The target is a polymerase nucleotidyl transferase domain-containing protein.

Target sequence: MNRENLVRTIKEILQSSGIKKAYLFGSFARNEKKYHDIDIAIKPPKDFSLLDLAHLENVLEDKTNKKIDIGTIDSIHPLVKKYVKKDLIALL

Starting nanobody, numbered sequentially along the chain: QVQLVESGGGLVQTGDSLRLSCAASGRSISDVDMGWFRQAPGKERELVAAITVFFGSAYYADFAKGRFTISRDNAKNMLYLRMSSLKPEDTAVYYCAAEVLPPGGTYLNSIFYWGQGTQVTVSS

Folding the sequences together gives this model.
């Protein structure tokens, strides 16, 4: 699956899961030829548990056949957030 | 608070099936995110399968897909894990878990409740 199709698939799954804000970051977001996993930051909806996060990650991995690493926007350390901001690509 | 008691573990042979049960009390599991975890000696506890309220469907770790089935019986307040095609690498203590969010909270404030665990040993 090419980059354009991966991004579309990820966006569709996040939307259908009730996620309203999400970003790509890391080497995949920078469009690097080699990347280990696809890094996604989300703003979780209310009542979204750690088990829900694991479920969403699993769905994304099943549909993309790629290693997915999901974090939350709020868990990014403020000092690191300034540097990561350059790489962020809005998905939603 | 939630109290969880696992049962159904034991010694089985490679290829066997086994059904684990988790009796919950203190609250209804219909509104609680539930999962099975396992821990082999010298390894970290890992998620096996879960059912959550938000998604409503089951999800499985890669090693469990096609072999394990999580289910719940809300009337009996029971969570189950049916394990088939068992392998020696499935040997572990299996834990039932409940994840509870405080009202209006997020997963940053979640509390996990654990059972005592049930030993599953799969011989070659």
């Amino acid at each position: 699956m090419n980059r354009e199709n991966l991004v579309r698939t990820i966006k569709e799954i996040l939307q259908s899961s009730g996620i309203k804000k999400a970003y790509l970051f890391g080497s995949f977001a920078r469009n690097e030829k080699k990347y280990h996993d696809i890094d996604i930051a989300i703003k979780p909806p209310k009542d979204f548990s750690l088990l829900d996060l694991a479920h969403l990650e699993n769905v994304l991995e099943d549909k993309t056949n790629k290693k997915i690493d999901i974090g939350t926007i709020d868990s990014i350390h403020p000092l690191v957030k300034k540097y990561v901001k350059k790489d962020l690509i809005a998905l939603l | 608070q939630v109290q969880l008691v696992e049962s159904g573990g034991g010694l089985v042979q490679t290829g066997d099936s086994l059904r684990l049960s988790c009796a919950a009390s203190g609250r209804s599991i219909s509104d609680v995110d539930m999962g099975w975890f396992r821990q082999a000696p010298g390894k970290e506890r890992e998620l096996v399968a879960a059912i959550t309220v938000f998604f409503g469907s089951a999800y499985y770790a890669d090693f469990a897909k096609g072999r394990f089935t999580i289910s719940r019986d809300n009337a009996k307040n029971m969570l189950y894990l049916r394990m088939s095609s068992l392998k020696p690498e499935d040997t572990a203590v299996y834990y039932c878990a409940a994840e509870v969010l405080p009202p209006g909270g997020t997963y940053l404030n979640s509390i996990f409740y654990w059972g005592q665990g049930t030993q599953v040993t799969v011989s070659s």

All structures and binding effects here are model predictions, and experiments might show otherwise.

## Position 57

Here, replacing the binder's serine 57 with histidine sharply lowers predicted binding. Ser57, in CDR2, only grazes target His55, and with histidine the binder cannot be placed reliably. The larger ring may be hard to accommodate, but so faint a contact explains little. The starting sequence remains the working design.

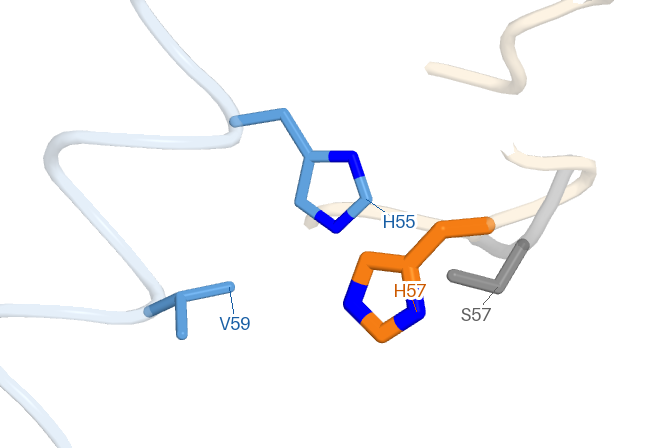
Serine 57 to histidine, overlaid on the earlier pose, with the old side chain gray, the new one orange, and target His55 and Val59 blue. These views use one predicted model apiece and draw its polar contacts as dashes; the description keeps to bonds found in a majority of the models.

## Positions 33 and 57

Changing aspartate 33 to asparagine and serine 57 to glutamate is expected to leave the binder holding the target more tightly. In CDR1, Asp33 hydrogen-bonds to target Ser49 but lies near the negatively charged target Asp52. Asn33 keeps the bond without the charge, plausibly easing repulsion. Glu57 still only brushes target His55, while binder Ser110 gains a hydrogen bond to the backbone of target Leu50. Neither replacement can be credited alone, and both enter the working design.

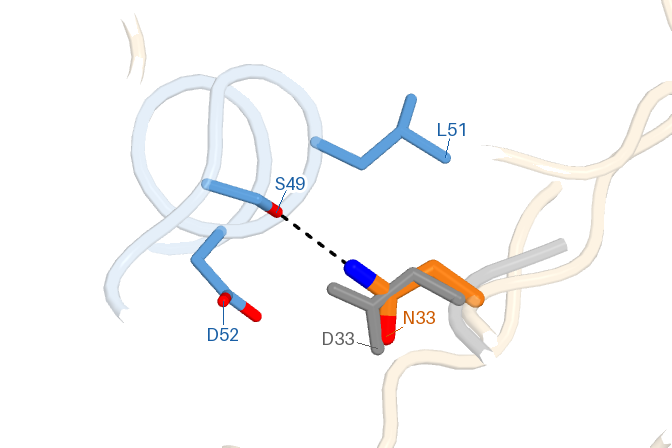
Aspartate 33 to asparagine, with target Ser49, Leu51 and Asp52.

## Position 52

According to the prediction, threonine 52 to valine makes the binder much worse at holding the target. Thr52, in CDR2, rests against target Leu51 and Asp52 and hydrogen-bonds to the latter. Valine has nearly the same shape but no hydroxyl, and the variant finds no convincing binding mode, which suggests that the bond matters. Thr52 stays.

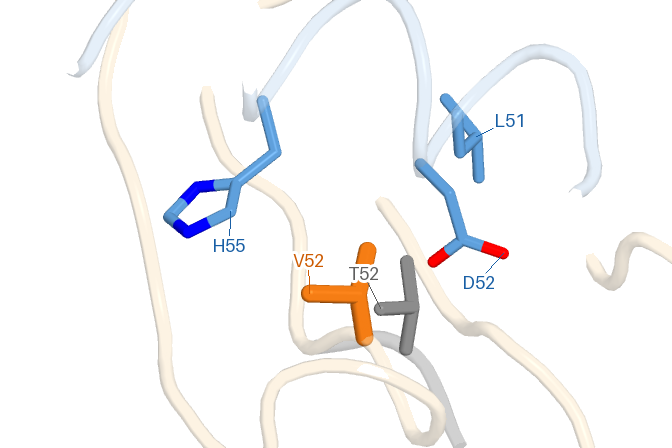
Threonine 52 to valine, with target Leu51, Asp52 and His55.

## Positions 108 and 110

Against the working design, the variant with leucine 108 to isoleucine and serine 110 to leucine loses heavily on predicted affinity. Both sit in CDR3, where Leu108 skims target Ser75 and Ser110 bonds to the backbone of target Leu50. Leucine's side chain cannot form that bond, a possible cause, although the new complex is too uncertain to interpret. Neither replacement is kept.

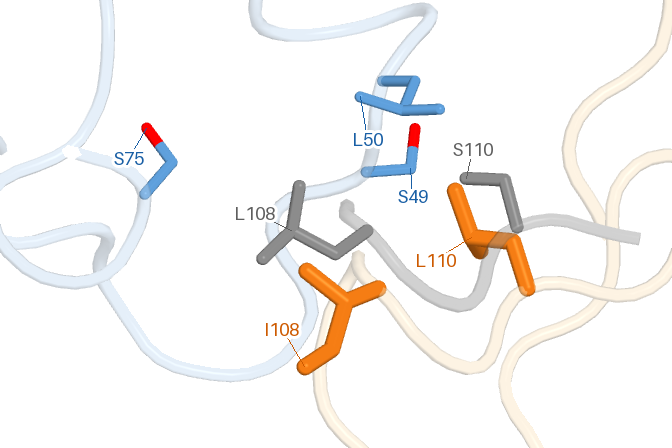
Serine 110 to leucine and leucine 108 to isoleucine, with target Ser49, Leu50 and Ser75.

## Positions 32 and 59

I'd call valine 32 to leucine with tyrosine 59 to methionine a winner for predicted binding. Neither residue at CDR1 position 32 makes a lasting target contact. In CDR2, Met59 gives up tyrosine's hydrogen bond to the backbone of target Leu51 but still lies against target Ala54, His55 and Asn58. Binder Leu47 now meets target Leu51, and binder Phe55 meets target Leu56. Flexible methionine may let the surfaces settle together, though Leu32 could also act indirectly. Both are carried forward.

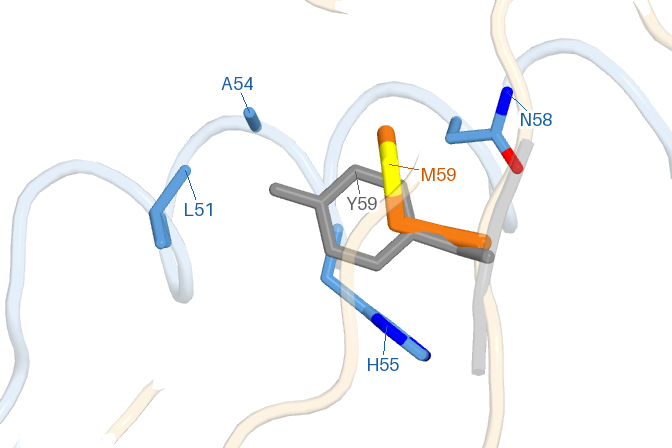
Tyrosine 59 to methionine, with target Leu51, Ala54, His55 and Asn58.

## Positions 57 and 110

The variant with glutamate 57 to glycine and serine 110 to tyrosine is predicted to perform far worse than the working design. Gly57 remains marginal to target His55, while Tyr110 loses the bond to target Leu50 and finds no stable partner. Binder Thr52 shifts its hydrogen bond from target Asp52 to His55, binder Phe54 leaves Asp52, and binder Asn33 picks up target Leu51 and Asp52. This rearranged network appears less favorable, and the pair is dropped.

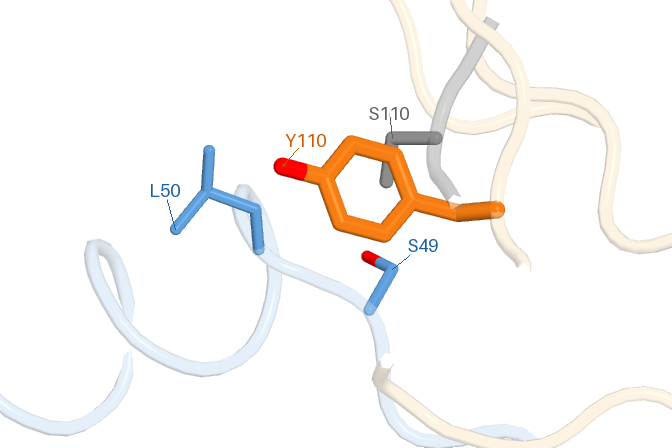
Serine 110 to tyrosine, with target Ser49 and Leu50.

## Positions 110 and 112

Here serine 110 to asparagine with phenylalanine 112 to leucine greatly lowers computed binding. Although polar, Asn110 fails to reproduce the hydrogen bond and only grazes target Leu50. Phe112, also in CDR3, covers target Leu50 and Leu51, whereas the smaller leucine holds neither. Either loss could matter, and the working design is unchanged.

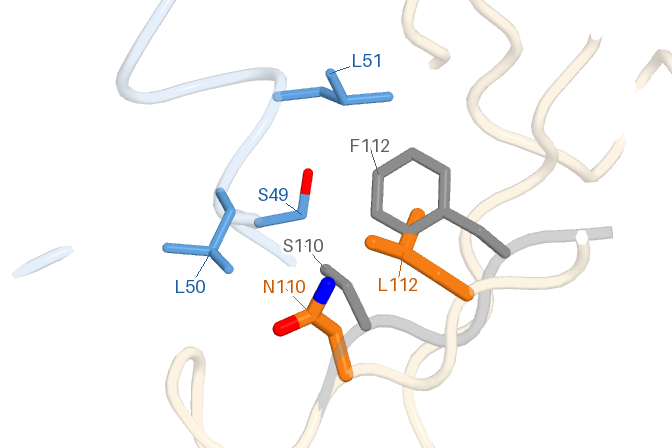
Serine 110 to asparagine and phenylalanine 112 to leucine, with target Ser49, Leu50 and Leu51.

## Positions 55 and 110

Changing phenylalanine 55 to lysine and serine 110 to leucine is expected to leave the binder attached far less tightly. The ring of Phe55, in CDR2, nestles among target Ser17, Phe48, Asp52, His55 and Leu56. Lysine probably suits this partly hydrophobic patch poorly despite the nearby aspartate, and Leu110 lacks serine's bonding hydroxyl. No dependable complex emerges, and both are discarded.

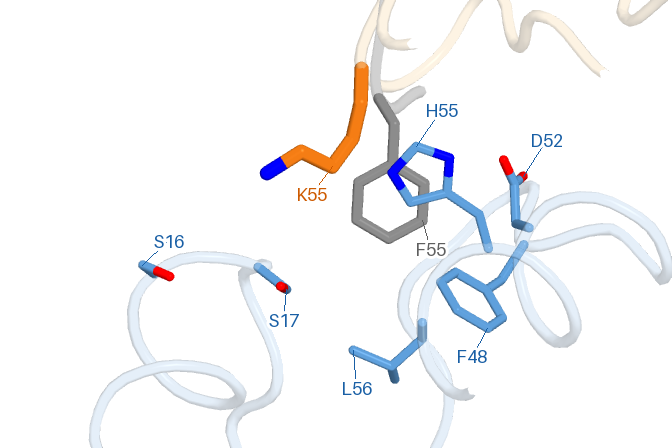
Phenylalanine 55 to lysine, overlaid on the earlier pose, with target Ser17, Phe48, Asp52, His55 and Leu56.

## Positions 50 and 52

According to the prediction, alanine 50 to tyrosine with threonine 52 to leucine makes the binder much worse at holding the target. Both original CDR2 residues sit against target Leu51, and Thr52 bonds to target Asp52. The variant docks differently, with Tyr50 on target Val80 and Leu52 skimming target Phe25, Val80 and Val84. The original site likely lacks room for the added bulk. Neither replacement is kept.

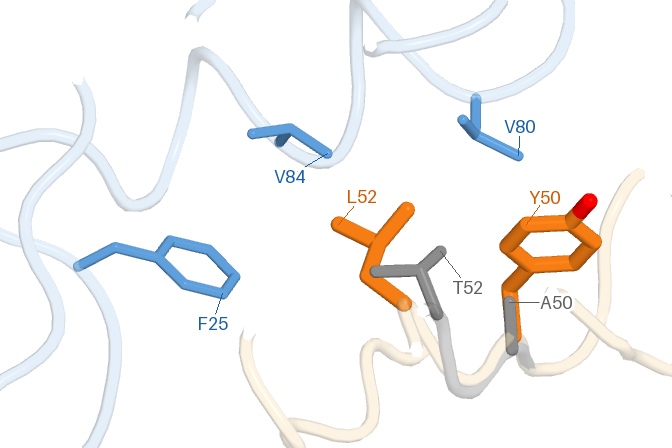
Threonine 52 to leucine and alanine 50 to tyrosine, with the old binder overlaid on the new pose beside target Phe25, Val80 and Val84.

## Position 104

Against the working design, the glycine 104 to asparagine variant roughly ties on predicted affinity. This CDR3 position has no persistent target contact before or after, which probably explains its tolerance. Gly104 is retained.

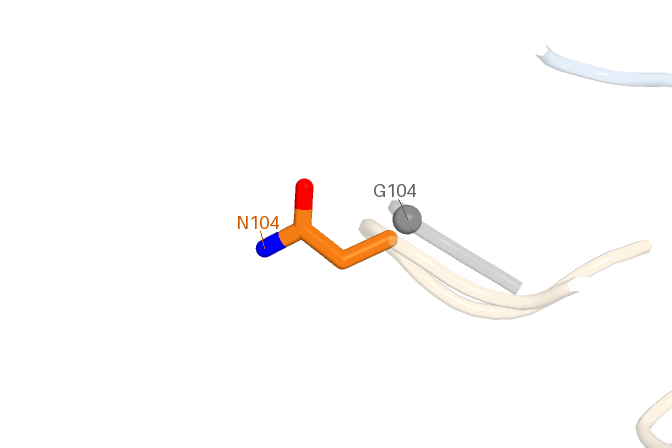
Glycine 104 to asparagine, with no target residue near enough to draw.

## Position 33

I'd call asparagine 33 to glutamine a heavy loser for predicted binding. Gln33 still touches target Ser49 but no longer hydrogen-bonds to it. Binder Tyr107 and Ser110 also lose their bonds to target Ser75 and Leu50, respectively, although binder Glu57 settles against target His55. One extra methylene seems enough to misplace the amide and disturb nearby bonds. Asn33 stays.

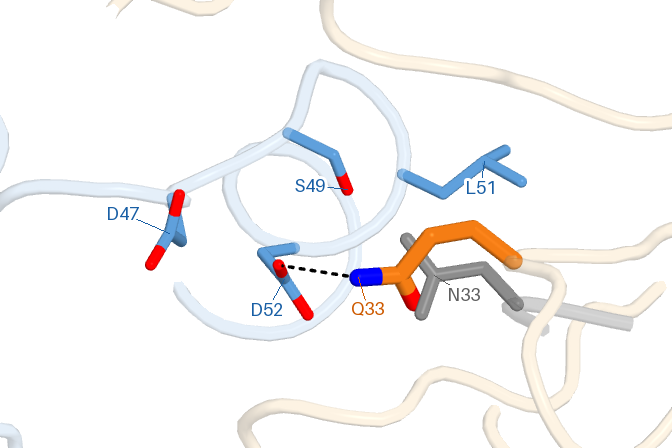
Asparagine 33 to glutamine, with target Asp47, Ser49, Leu51 and Asp52.

## Position 101

The leucine 101 to tyrosine variant is predicted to perform worse against the target than the working design. Either side chain at this CDR3 position lies against target Asp47 and Ser49, but with tyrosine, binder Ser110 loses its bond to target Leu50. The larger ring may nudge the loop out of position. Leu101 stays.

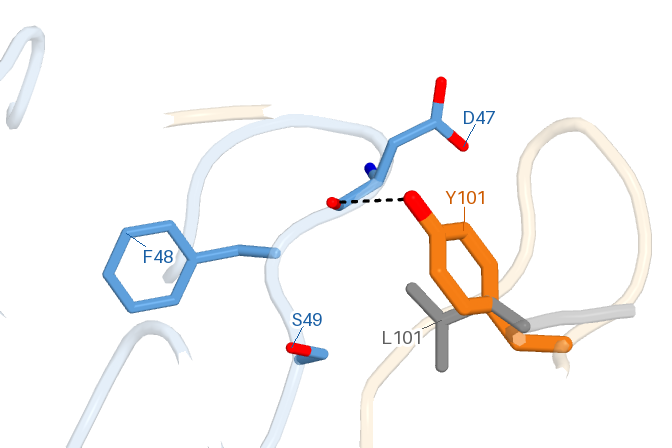
Leucine 101 to tyrosine, with target Asp47, Phe48 and Ser49.

## Positions 107 and 112

Here tyrosine 107 to phenylalanine with phenylalanine 112 to leucine lowers modelled binding. In CDR3, Phe107 preserves the backbone pairing with target Phe48 and the packing against target Ser49, Leu50, Leu53 and Thr72. It also reaches target Pro44, as does binder Thr106. However, the hydrogen bonds to target Thr72 and Ser75 disappear with the hydroxyl, and Leu112 releases target Leu51 while only brushing Leu50. These costs cannot be separated, and both replacements are dropped.

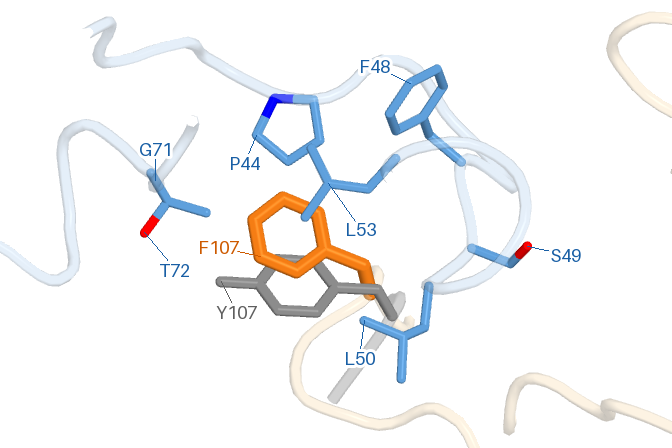
Tyrosine 107 to phenylalanine, with target Pro44, Phe48, Ser49, Leu50, Leu53 and Thr72.

## Position 99

Glutamate 99 to tryptophan is expected to leave the binder gripping far less tightly. Glu99, in CDR3, hydrogen-bonds to target Ser49 and to the backbone of target Leu50 and Leu51. These leucines begin a helix, where unpaired backbone NH groups suit a carboxylate. Bulky tryptophan cannot cap the helix this way, which may be why no credible docking is found. Glu99 stays.

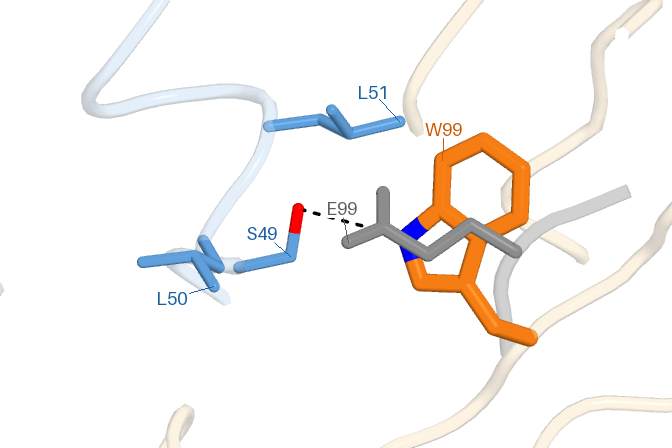
Glutamate 99 to tryptophan, with target Ser49, Leu50 and Leu51.

## Positions 55 and 110 again

According to the prediction, phenylalanine 55 to methionine with serine 110 to lysine makes the binder far worse at holding the target. Methionine is hydrophobic but lacks the flat ring that lies against target Phe48, His55 and Leu56. Lysine is probably too long to copy serine's bond to target Leu50. The binder's placement becomes uncertain, so the cause is unresolved, and neither is kept.

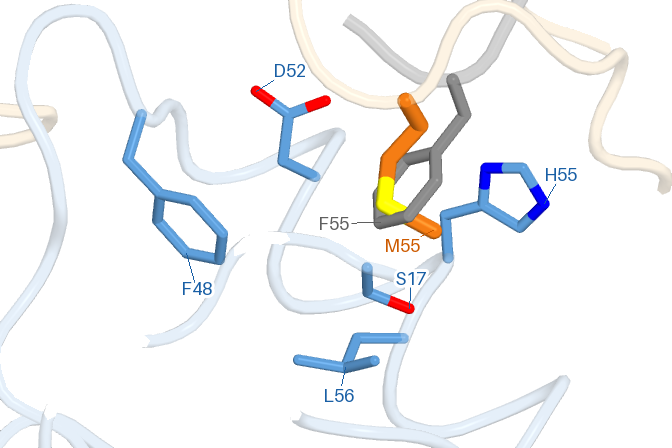
Phenylalanine 55 to methionine, with target Ser17, Phe48, Asp52, His55 and Leu56.

## Position 54

Against the working design, the phenylalanine 54 to tyrosine variant wins on predicted affinity. This CDR2 ring keeps its contacts with target Ser17, Pro45, Phe48 and Asp52, and adds a hydrogen bond to the Ser17 backbone. The gain likely comes from a hydroxyl finding a partner at no cost to packing. Tyr54 joins the working design.

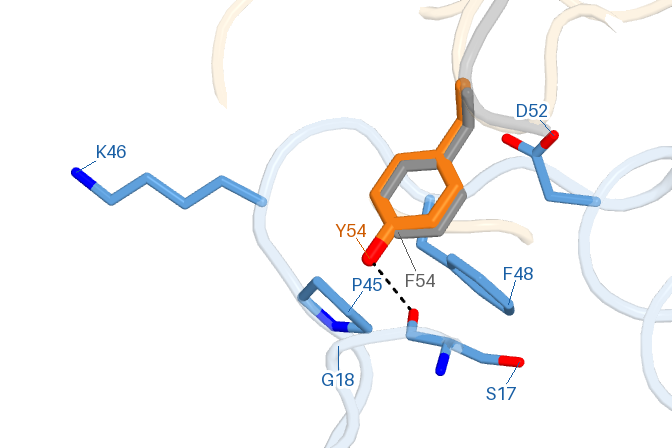
Phenylalanine 54 to tyrosine, with target Ser17, Gly18, Pro45, Lys46, Phe48 and Asp52.

## Positions 55 and 101

I'd call phenylalanine 55 to asparagine with leucine 101 to isoleucine a loser for predicted binding, by a wide margin. Small, polar Asn55 retains only a glancing contact with target Asp52, and Ile101 trades target Asp47 and Ser49 for a light touch on Phe48. Binder Tyr60 and Tyr107 lose their backbone bonds to target Asn58 and Phe48, and binder Leu47 leaves target Leu51. New packing between binder Ser110 and target Leu50 apparently cannot offset this loosening. The pair is dropped.

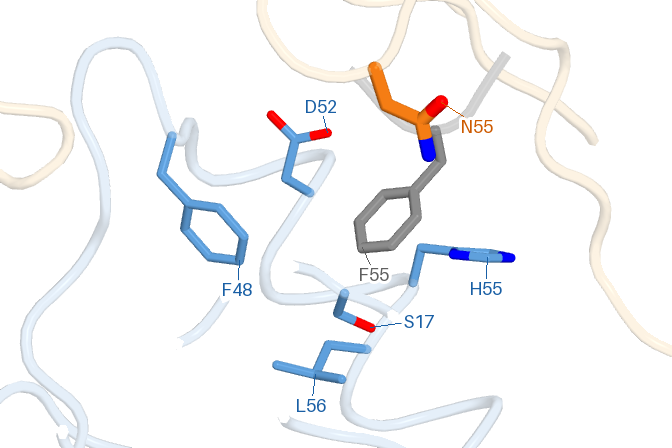
Phenylalanine 55 to asparagine, with target Ser17, Phe48, Asp52, His55 and Leu56.

## What the predictions favor

The best design carries valine 32 to leucine, aspartate 33 to asparagine, phenylalanine 54 to tyrosine, serine 57 to glutamate and tyrosine 59 to methionine. It is predicted to bind far better than the starting nanobody, with moderate confidence in the modelled interface.

Final sequence: QVQLVESGGGLVQTGDSLRLSCAASGRSISDLNMGWFRQAPGKERELVAAITVYFGEAMYADFAKGRFTISRDNAKNMLYLRMSSLKPEDTAVYYCAAEVLPPGGTYLNSIFYWGQGTQVTVSS

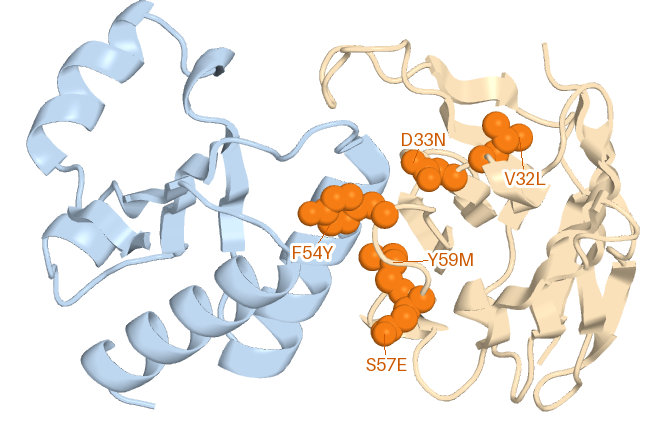
The final complex, with the target pale blue, the binder pale orange and side chains that differ from the start as orange spheres.

The predictions favor a binder that surrounds the start of the target helix, from Ser49 to Asp52, with closely fitted polar groups. Binder Glu99 caps the helix, neutral Asn33 bonds to target Ser49, and Thr52 offers a hydroxyl to target Asp52. Serine also appears preferred at binder position 110, although it is only ever replaced alongside another residue.

Around these bonds, the favored side chains are hydrophobic or aromatic. Binder Leu47, Ala50 and Phe112 enclose target Leu51, binder Leu101 rests on the preceding target loop, and binder Phe55 and Met59 lie along the helix. Tyrosines at binder positions 54 and 107 combine packing with hydrogen bonds. The support for positions 50, 55, 59, 107 and 112 comes from paired replacements and is less certain, and position 47 is untested.

The predictions argue against a negative charge at binder position 33, histidine at 57, extra bulk at 33, 50, 52, 99, 101 or 110, and removal of the hydroxyl at 52 or the rings at 55 and 112. They favor modest changes that keep the existing packing while easing a repulsion or adding a hydrogen bond.